# Antibody substitutions against an HTH hxlR-type domain protein

The target is a bacterial HTH hxlR-type domain-containing protein: MPTDPPSDISDVSLPARHILAIIGDKWTTIVLYCLSIREHRRLNELQRHIPDISRKMLIQTLRKLERDGLLERTVYHQVPPKTEYRLTNDGRKLREAITWLCEWGAINRELIDRIMKARAT

The starting antibody Fv, with its heavy chain (HC) and light chain (LC) each numbered sequentially: VH: QVQLVQSGAEVKKPGASVKVSCKASGYNFTLYAINWMRQAPGQGLEWMGWISKYFNQTTYADKFQGRVTFTLDTSISTAYMELSRLRSDDTAVYYCARNINKFRVLLGLSIWGQGTLVTVSS VL: DVVMTQSPLSLPVTLGQPASISCRSSQSLVNYFGISMLHWYLQKPGQSPQLLIYEASNRASGVPDRFSGSGSGTDFTLKISRVEAEDVGVYYCMQTVGGKHTFGQGTKLEIK

Folding the sequences together gives this model.
């Protein structure tokens, strides 16, 4: 734990820096977004809704989210085995925050374009 | 049940204003945007705009900018659309509608009001 | 602004036969997540519109599986595998990609 010069800004901003690292991963945000639409519980279903992701990357992302406790995997013991993915309560909370940010960006596109244009000059 | 119930039909003269209400029930009103559409007789659907308490934002279709105002009264879960300087070509059925999921202003419109006929004639 | 163009505008169909409605946009409807923000509605005679398909291919709750949506980017199709009498009405596509939504002109489906 960093206990060098204590800072109110350091204490308050530490969770924010960690969340920004989590949601800054492009595929994490996209997979969480797609799981909220419903019916995208199996790998092939998710793949159809995220055409730009490779199957390898999708599997890696799902396993990471499972390890993080943001989604859970259910294996149905049948022949052949059936695997489904669902968001946990924590996954749904994070997905709501991501959705808010992404939709805010979309409805404020003129502002974002203006900022990006100014930065290019 | 989730529903939107609109105010009754209105007859107005050119130059007047009309205010249509849309009362929501069965869900958390402040978490969903309300969209307004209209449909002139024998014509297609036309989007007029949406209002969101959650995003604290109102967006109007360019055609209606300056003539339409959306407001909300969250204490009674009611949205309002006011159209001013009415013309005969504003005669239409006006609809309110809500998105499928909370927070999703860009998703489709799953719950629609019954429509309010506004007739503008001399 | 995004222009949505439907074809055909009038679609007479024999009961039990398939129907197909096209919707084209003047610009891509693909959002950051690679999802096409295109939705389909049916307005039955004398009724408010009802949502059929959202985000190009997802059926809304309670919509029969004879309705399917496909397409991406600028070209979209709504298909009805076997038309029933209750499917009569006007079909609309609508885009929401930038928050200034626009409808297509509508396609009137009638039974021959």
């Amino acid at each position: 734990m960093p206990t060098d010069p204590p800072s109110d800004i350091s204490d308050v901003s530490l969770p924010a820096r960690h969340i920004l690292a989590i949601i800054g991963d492009k595929w994490t945000t996209i997979v969480l977004y797609c799981l909220s639409i419903r019916e995208h519980r199996r790998l092939n279903e998710l793949q159809r809704h995220i055409p730009d992701i490779s199957r390898k990357m999708l599997i890696q992302t799902l396993r990471k989210l499972e390890r993080d406790g943001l989604l859970e995997r259910t294996v149905y013991h049948q022949v052949p085995p059936k695997t489904e993915y669902r968001l946990t309560n924590d996954g749904r909370k994070l997905r709501e925050a991501i959705t808010w940010l992404c939709e805010w960006g979309a409805i404020n596109r003129e502002l974002i374009d203006r900022i990006m244009k100014a930065r290019a000059t | 049940q989730v529903q939107l119930v609109q105010s009754g039909a209105e007859v107005k003269k050119p130059g007047a204003s009309v205010k249509v209400s849309c009362k929501a029930s069965g869900y958390n009103f402040t978490l969903y945007a309300i969209n307004w559409m209209r449909q002139a007789p024998g014509q297609g659907l036309e989007w007029m705009g949406w209002i969101s308490k959650y995003f604290n934002q109102t967006t109007y279709a360019d055609k209606f900018q300056g003539r339409v105002t959306f407001t909300l009264d969250t204490s009674i879960s009611t949205a309002y659309m006011e159209l001013s300087r009415l013309r005969s070509d504003d005669t239409a059925v006006y609809y309110c509608a809500r998105n499928i999921n909370k927070f999703r202003v860009l998703l489709g419109l799953s719950i629609w009001g019954q429509g309010t006929l506004v007739t503008v004639s001399s | 602004d995004v222009v949505m163009t439907q074809s055909p505008l009038s679609l007479p169909v024999t009961l039990g036969q398939p129907a197909s409605i096209s919707c084209r946009s003047s610009q891509s409807l693909v959002n950051y997540f690679g999802i096409s923000m295109l939705h389909w509605y049916l307005q039955k005679p004398g009724q408010s519109p009802q949502l059929l398909i959202y985000e190009a291919s997802n059926r809304a709750s309670g919509v029969p599986d004879r309705f399917s949506g496909s397409g991406s980017g600028t070209d979209f199709t709504l298909k009805i595998s076997r038309v029933e009498a209750e499917d009569v009405g006007v079909y609309y596509c609508m885009q929401t990609v930038g928050g200034k939504h626009t409808f297509g002109q509508g396609t009137k489906l009638e039974i021959k």

Every structure and binding change here is a computational prediction, not a laboratory observation.

## Phenylalanine in place of HC Arg104

HC Arg104, in CDR-H3, rests against the target's Tyr33 and Thr99, hydrogen-bonds to that tyrosine and forms a salt bridge with target Glu103. With phenylalanine here, the predicted interaction loses strength against the running best, for now the starting design.

The candidate has no reliably modelled pose, but losing the charge and the hydrogen-bond donors is a plausible cause.

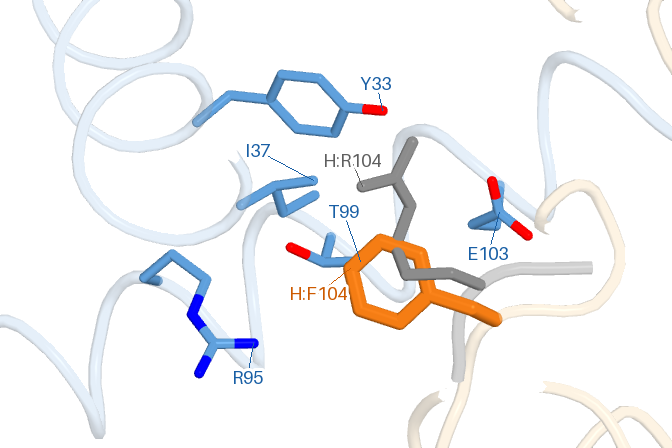
Phenylalanine (orange) in place of HC Arg104 (gray), with target Tyr33, Ile37, Arg95, Thr99 and Glu103 in blue. Only one of the repeated predictions is pictured each time, with dashes for its possible hydrogen bonds; some don't hold up in repeat predictions, and the text doesn't count them.

## Glycine in place of HC Leu107

HC Leu107, also in CDR-H3, makes no lasting contact with the target. Glycine in its place seems not to matter for predicted binding, so the running best stands.

Glycine has no stable partner either. HC Arg104 stops packing against target Tyr33, and LC Tyr54 against target Ile37, at no evident net cost.

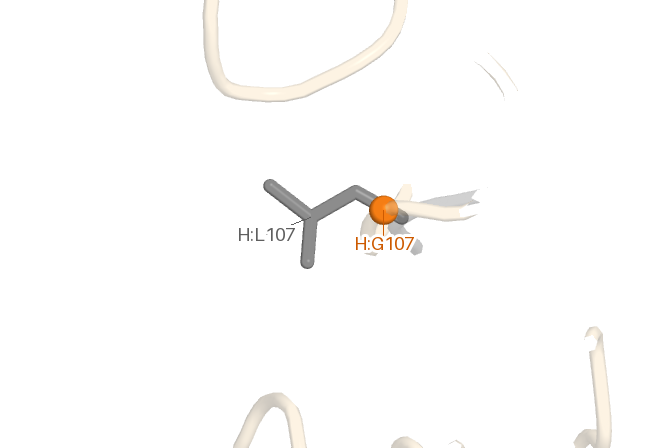
Glycine in place of HC Leu107, with no target residue near enough to draw.

## Lysine in place of HC Leu106

The neighboring HC Leu106 lies against Glu103 and Ile107 on a target helix. The predicted call on lysine here: it greatly reduces binding.

Where this candidate sits is uncertain. A charged tip is probably a poor match for the hydrophobic target Ile107, even with a glutamate nearby.

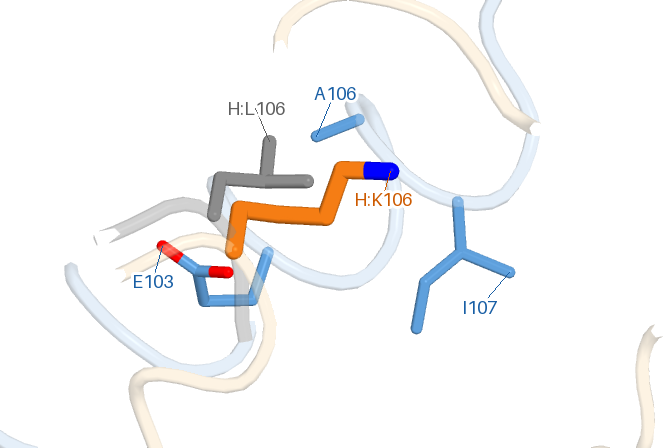
Lysine in place of HC Leu106, beside target Glu103, Ala106 and Ile107.

## Methionine in place of LC Asn58

In CDR-L2, LC Asn58 hydrogen-bonds to target His49. With methionine, the modelled interaction roughly keeps the strength of the running best, and the substitution is not carried forward.

Methionine gives up the bond and leans on target Arg38, an exchange that may be about even.

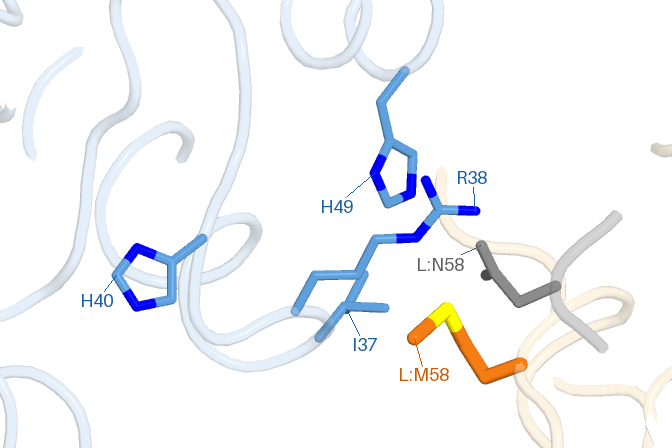
Methionine in place of LC Asn58, near target Ile37, Arg38, His40 and His49.

## Glycine in place of HC Ser110

HC Ser110 sits late in CDR-H3, without a consistent target contact. Glycine here appears to make little difference to computed binding, and serine stays.

Glycine does not engage the target either, which likely explains the indifference.

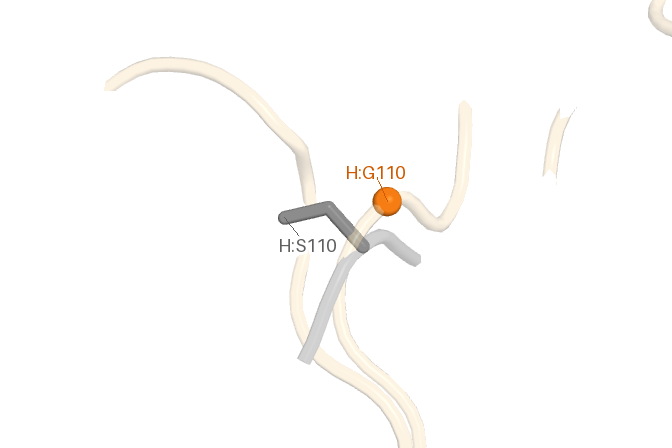
Glycine in place of HC Ser110, with no target residue in drawing range.

## Glycine in place of HC Asn101

HC Asn101, in CDR-H3, only grazes target Ser36. The prediction for glycine is that it enhances binding, and this candidate becomes the running best.

Glycine itself just brushes target Ile37. Elsewhere, HC Ile100 now packs against that residue, while LC Tyr32 meets target Arg109 and hydrogen-bonds to target Asp113. Glycine's small size and backbone freedom may let the antibody settle more closely.

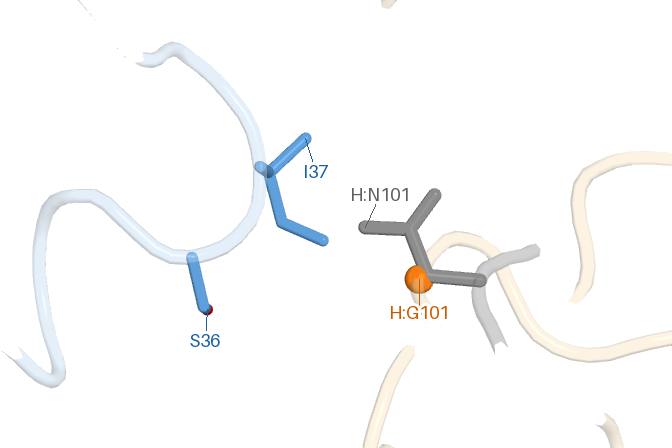
Glycine in place of HC Asn101, next to target Ser36 and Ile37.

## Glutamine in place of HC Tyr54

In CDR-H2, HC Tyr54 makes glancing contact with target Trp100. With glutamine, the predicted interaction gains strength over the running best, so the substitution is carried forward alongside HC Gly101.

Glutamine touches the tryptophan just as lightly. HC Arg104 loses its packing against target Glu103, LC Ile35 leaves target Tyr33, and LC Asn58 loses a hydrogen bond to target Arg41. These contacts do not explain the gain.

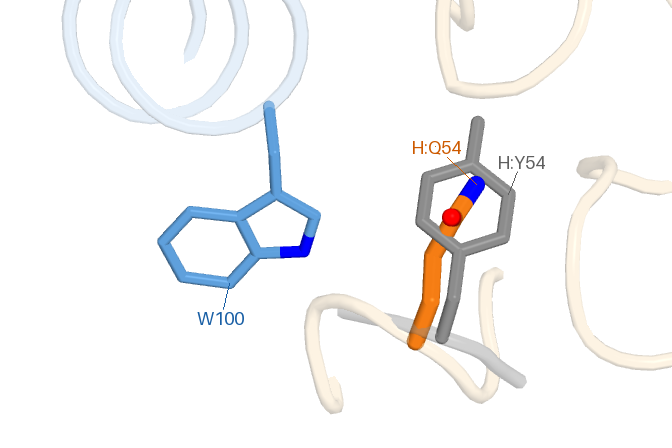
Glutamine in place of HC Tyr54, beside target Trp100.

## Asparagine in place of HC Lys102

HC Lys102, in CDR-H3, lies along target Glu96 and forms a salt bridge with it. Asparagine seems to hurt predicted binding badly.

The new side chain holds no target contact, and HC Phe103 comes off target Thr99, though LC Ile35 regains target Tyr33. Short, neutral asparagine presumably cannot replace the charge pair.

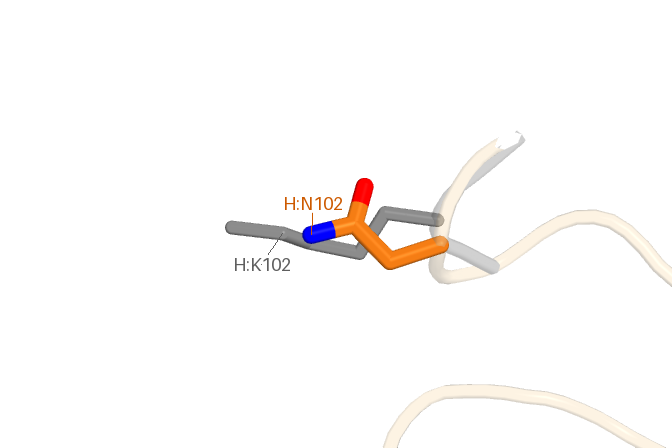
Asparagine in place of HC Lys102, with the old binder overlaid on the new pose and no target residue near enough to draw.

## Tryptophan in place of HC Leu106

HC Leu106 now nestles against target Glu103, Ala106 and Ile107, and its backbone hydrogen-bonds to the glutamate. The computed verdict on tryptophan: it sharply reduces binding.

No dependable pose emerges. Taken with the lysine result, this suggests a snug hydrophobic site that accepts neither charge nor much extra bulk.

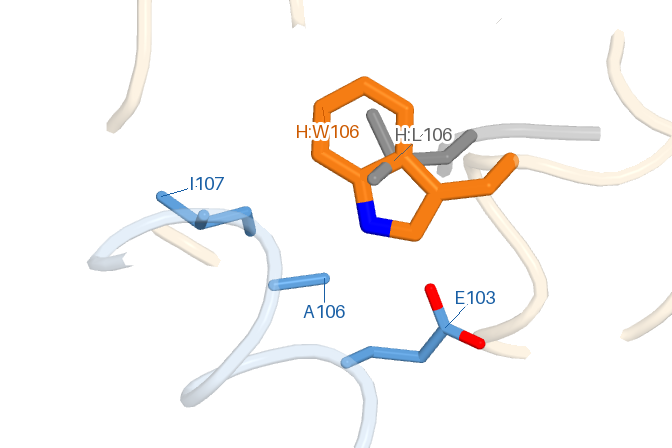
Tryptophan in place of HC Leu106, with target Glu103, Ala106 and Ile107.

## Asparagine in place of HC Val105

HC Val105, in CDR-H3, hydrogen-bonds to target Glu103 through its backbone. The asparagine candidate's predicted interaction loses a great deal of strength against the running best.

The backbone bond survives. HC Leu106 stops packing against target Glu103, while the contacts lost on adding HC Gln54 return. That hardly accounts for so large a drop; perhaps branched, nonpolar valine helps shape the loop.

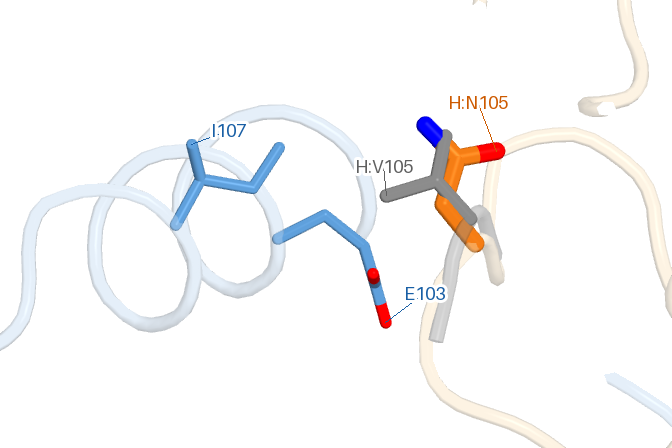
Asparagine in place of HC Val105, near target Glu103 and Ile107.

## Leucine in place of HC Phe55

HC Phe55, in CDR-H2, covers a helical patch formed by target Trp100, Glu103, Trp104 and Ile107. Leucine appears to do severe harm to modelled binding.

Its contacts cannot be assigned with confidence. Leucine is still hydrophobic, so the patch probably needs the broad, flat ring as well.

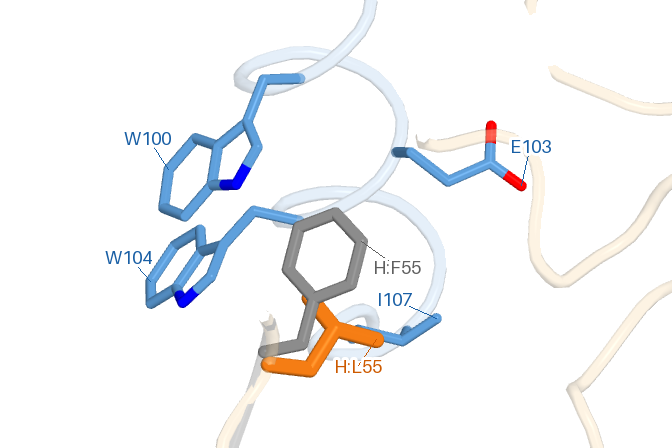
Leucine in place of HC Phe55, overlaid on the earlier design's pose, with target Trp100, Glu103, Trp104 and Ile107.

## Leucine in place of HC Arg104, methionine in place of LC Tyr54

HC Arg104 now touches and hydrogen-bonds to target Tyr33 and Ser36, rests on target Thr99 and keeps its salt bridge to target Glu103. LC Tyr54, in the framework, lies against target Ile37. The predicted call on the pair: it greatly reduces binding.

Leucine retains only target Thr99, and methionine finds no steady partner. HC Ile100 also loses target Ile37, and HC Leu106 loses target Ala106. Missing polar bonds would fit the earlier phenylalanine result at HC position 104, but neither substitution is tested alone.

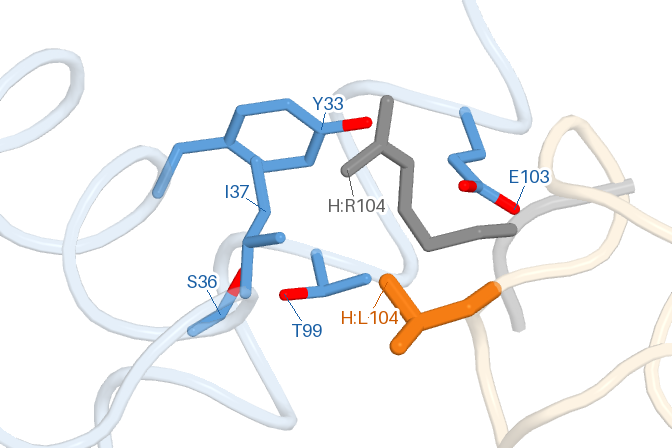
Leucine in place of HC Arg104, with target Tyr33, Ser36, Ile37, Thr99 and Glu103.

## Tryptophan in place of HC Phe55

This candidate puts a larger ring where HC Phe55 meets target Trp100, Glu103, Trp104 and Ile107. Its computed interaction is far weaker than that of the running best.

The pose is again uncertain. Since leucine also fares poorly, the site likely selects for phenylalanine's particular size and shape.

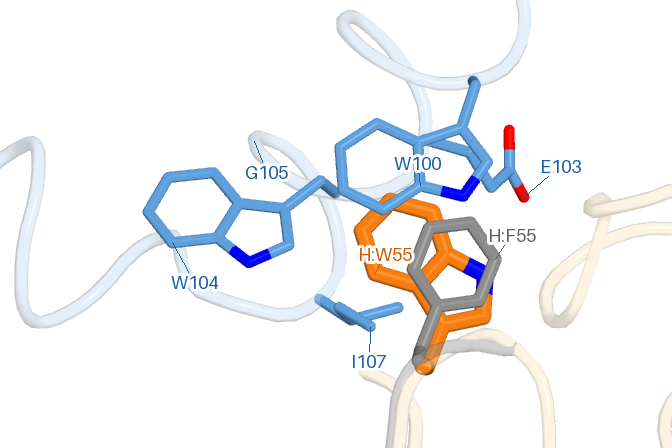
Tryptophan in place of HC Phe55, overlaid on the earlier design's pose, with target Trp100, Glu103, Trp104, Gly105 and Ile107.

## Leucine in place of HC Phe55, valine in place of HC Gln57

HC Phe55 occupies that same patch, while its CDR-H2 neighbor HC Gln57 skims target Ile107 and Asn108. Together, leucine and valine seem to hurt predicted binding heavily.

There is no trustworthy pose to inspect. Leucine alone already brings a large loss, and valine evidently does not rescue it.

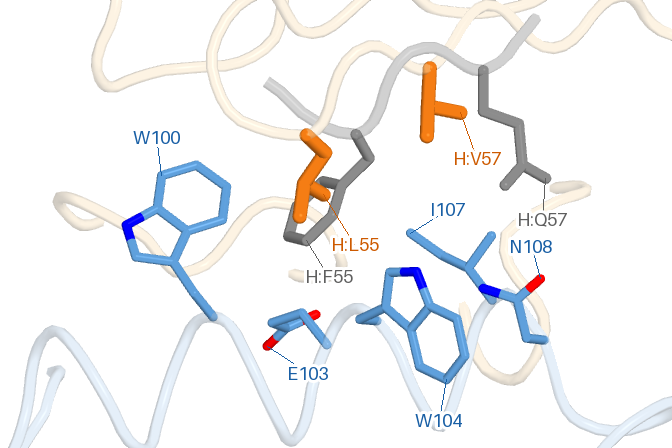
Leucine in place of HC Phe55 and valine in place of HC Gln57, with target Trp100, Glu103, Trp104, Ile107 and Asn108.

## Glutamine in place of LC Gly99

LC Gly99, in CDR-L3, has no persistent target contact. Glutamine here is predicted to enhance binding, and it joins the running best.

Glutamine packs against target Ile107 and hydrogen-bonds to its backbone. LC Tyr32 gains contact with target Ile112 and a bond to the backbone of target Arg109, and LC Ile35 returns to target Tyr33. The amide probably supplies an anchor that glycine cannot.

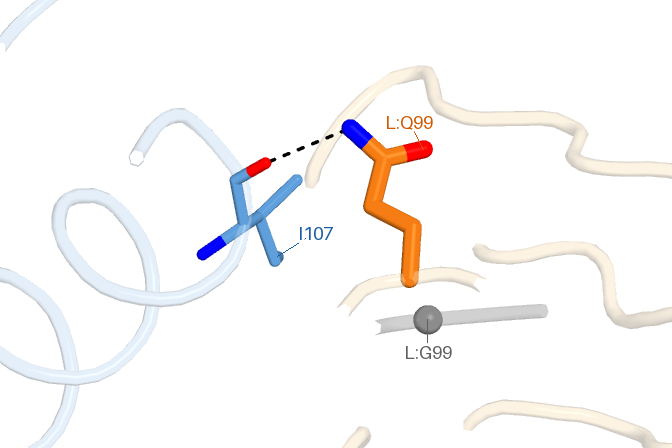
Glutamine in place of LC Gly99, beside target Ile107.

## Glycine in place of HC Leu107, asparagine in place of LC Gln99

In the running best, HC Leu107 now rests on target Ile37, while LC Gln99 holds target Ile107. With both substitutions, the predicted interaction gains strength, and both are kept.

Asparagine preserves the packing and backbone bond at target Ile107, and glycine grazes target Glu103. HC Leu106 stops packing against that glutamate, and LC Tyr32 loses its bond to the backbone of target Arg109. The contacts offer no clear reason for the gain. HC Gly107 was neutral earlier, but in a different background, so neither substitution can take the credit.

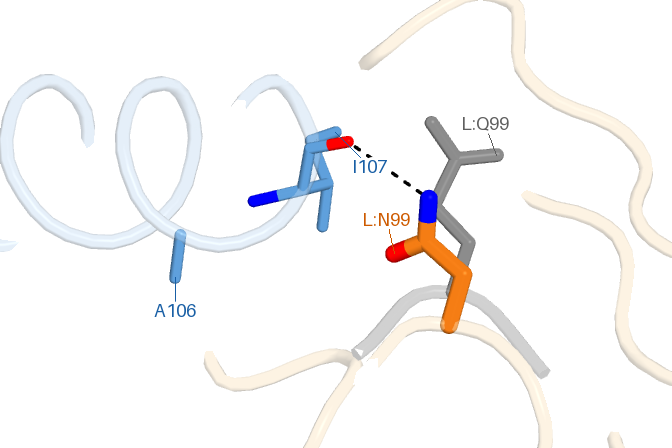
Asparagine in place of LC Gln99, with target Ala106 and Ile107.

## The design with HC Gln54, HC Gly101, HC Gly107 and LC Asn99

This last candidate is the best overall, with a confidently modelled interface and predicted binding far better than the start's.

Its sequence: VH: QVQLVQSGAEVKKPGASVKVSCKASGYNFTLYAINWMRQAPGQGLEWMGWISKQFNQTTYADKFQGRVTFTLDTSISTAYMELSRLRSDDTAVYYCARNIGKFRVLGGLSIWGQGTLVTVSS VL: DVVMTQSPLSLPVTLGQPASISCRSSQSLVNYFGISMLHWYLQKPGQSPQLLIYEASNRASGVPDRFSGSGSGTDFTLKISRVEAEDVGVYYCMQTVGNKHTFGQGTKLEIK

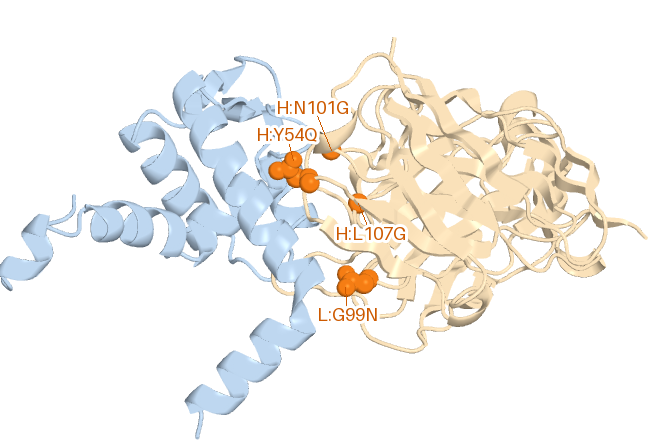
The whole final complex, with the target pale blue, the binder pale orange and the side chains that differ from the start as orange spheres.

## What this target wants from a binder

The predictions favor a close fit along the target's helical stretch from Glu96 to Ile107. That means long, positive side chains at HC Lys102 and HC Arg104, facing target Glu96 and Glu103, and nonpolar ones of the right size at HC Phe55, HC Val105 and HC Leu106, around target Ile107.

Around this core, they favor glycine at HC 101, glutamine over tyrosine at HC 54, and an amide at LC 99 that reaches the backbone of target Ile107, best as asparagine paired with HC Gly107.

They argue against removing either salt bridge, swapping HC Phe55 for leucine or tryptophan, putting polar asparagine at HC 105, or adding charge or bulk at HC 106.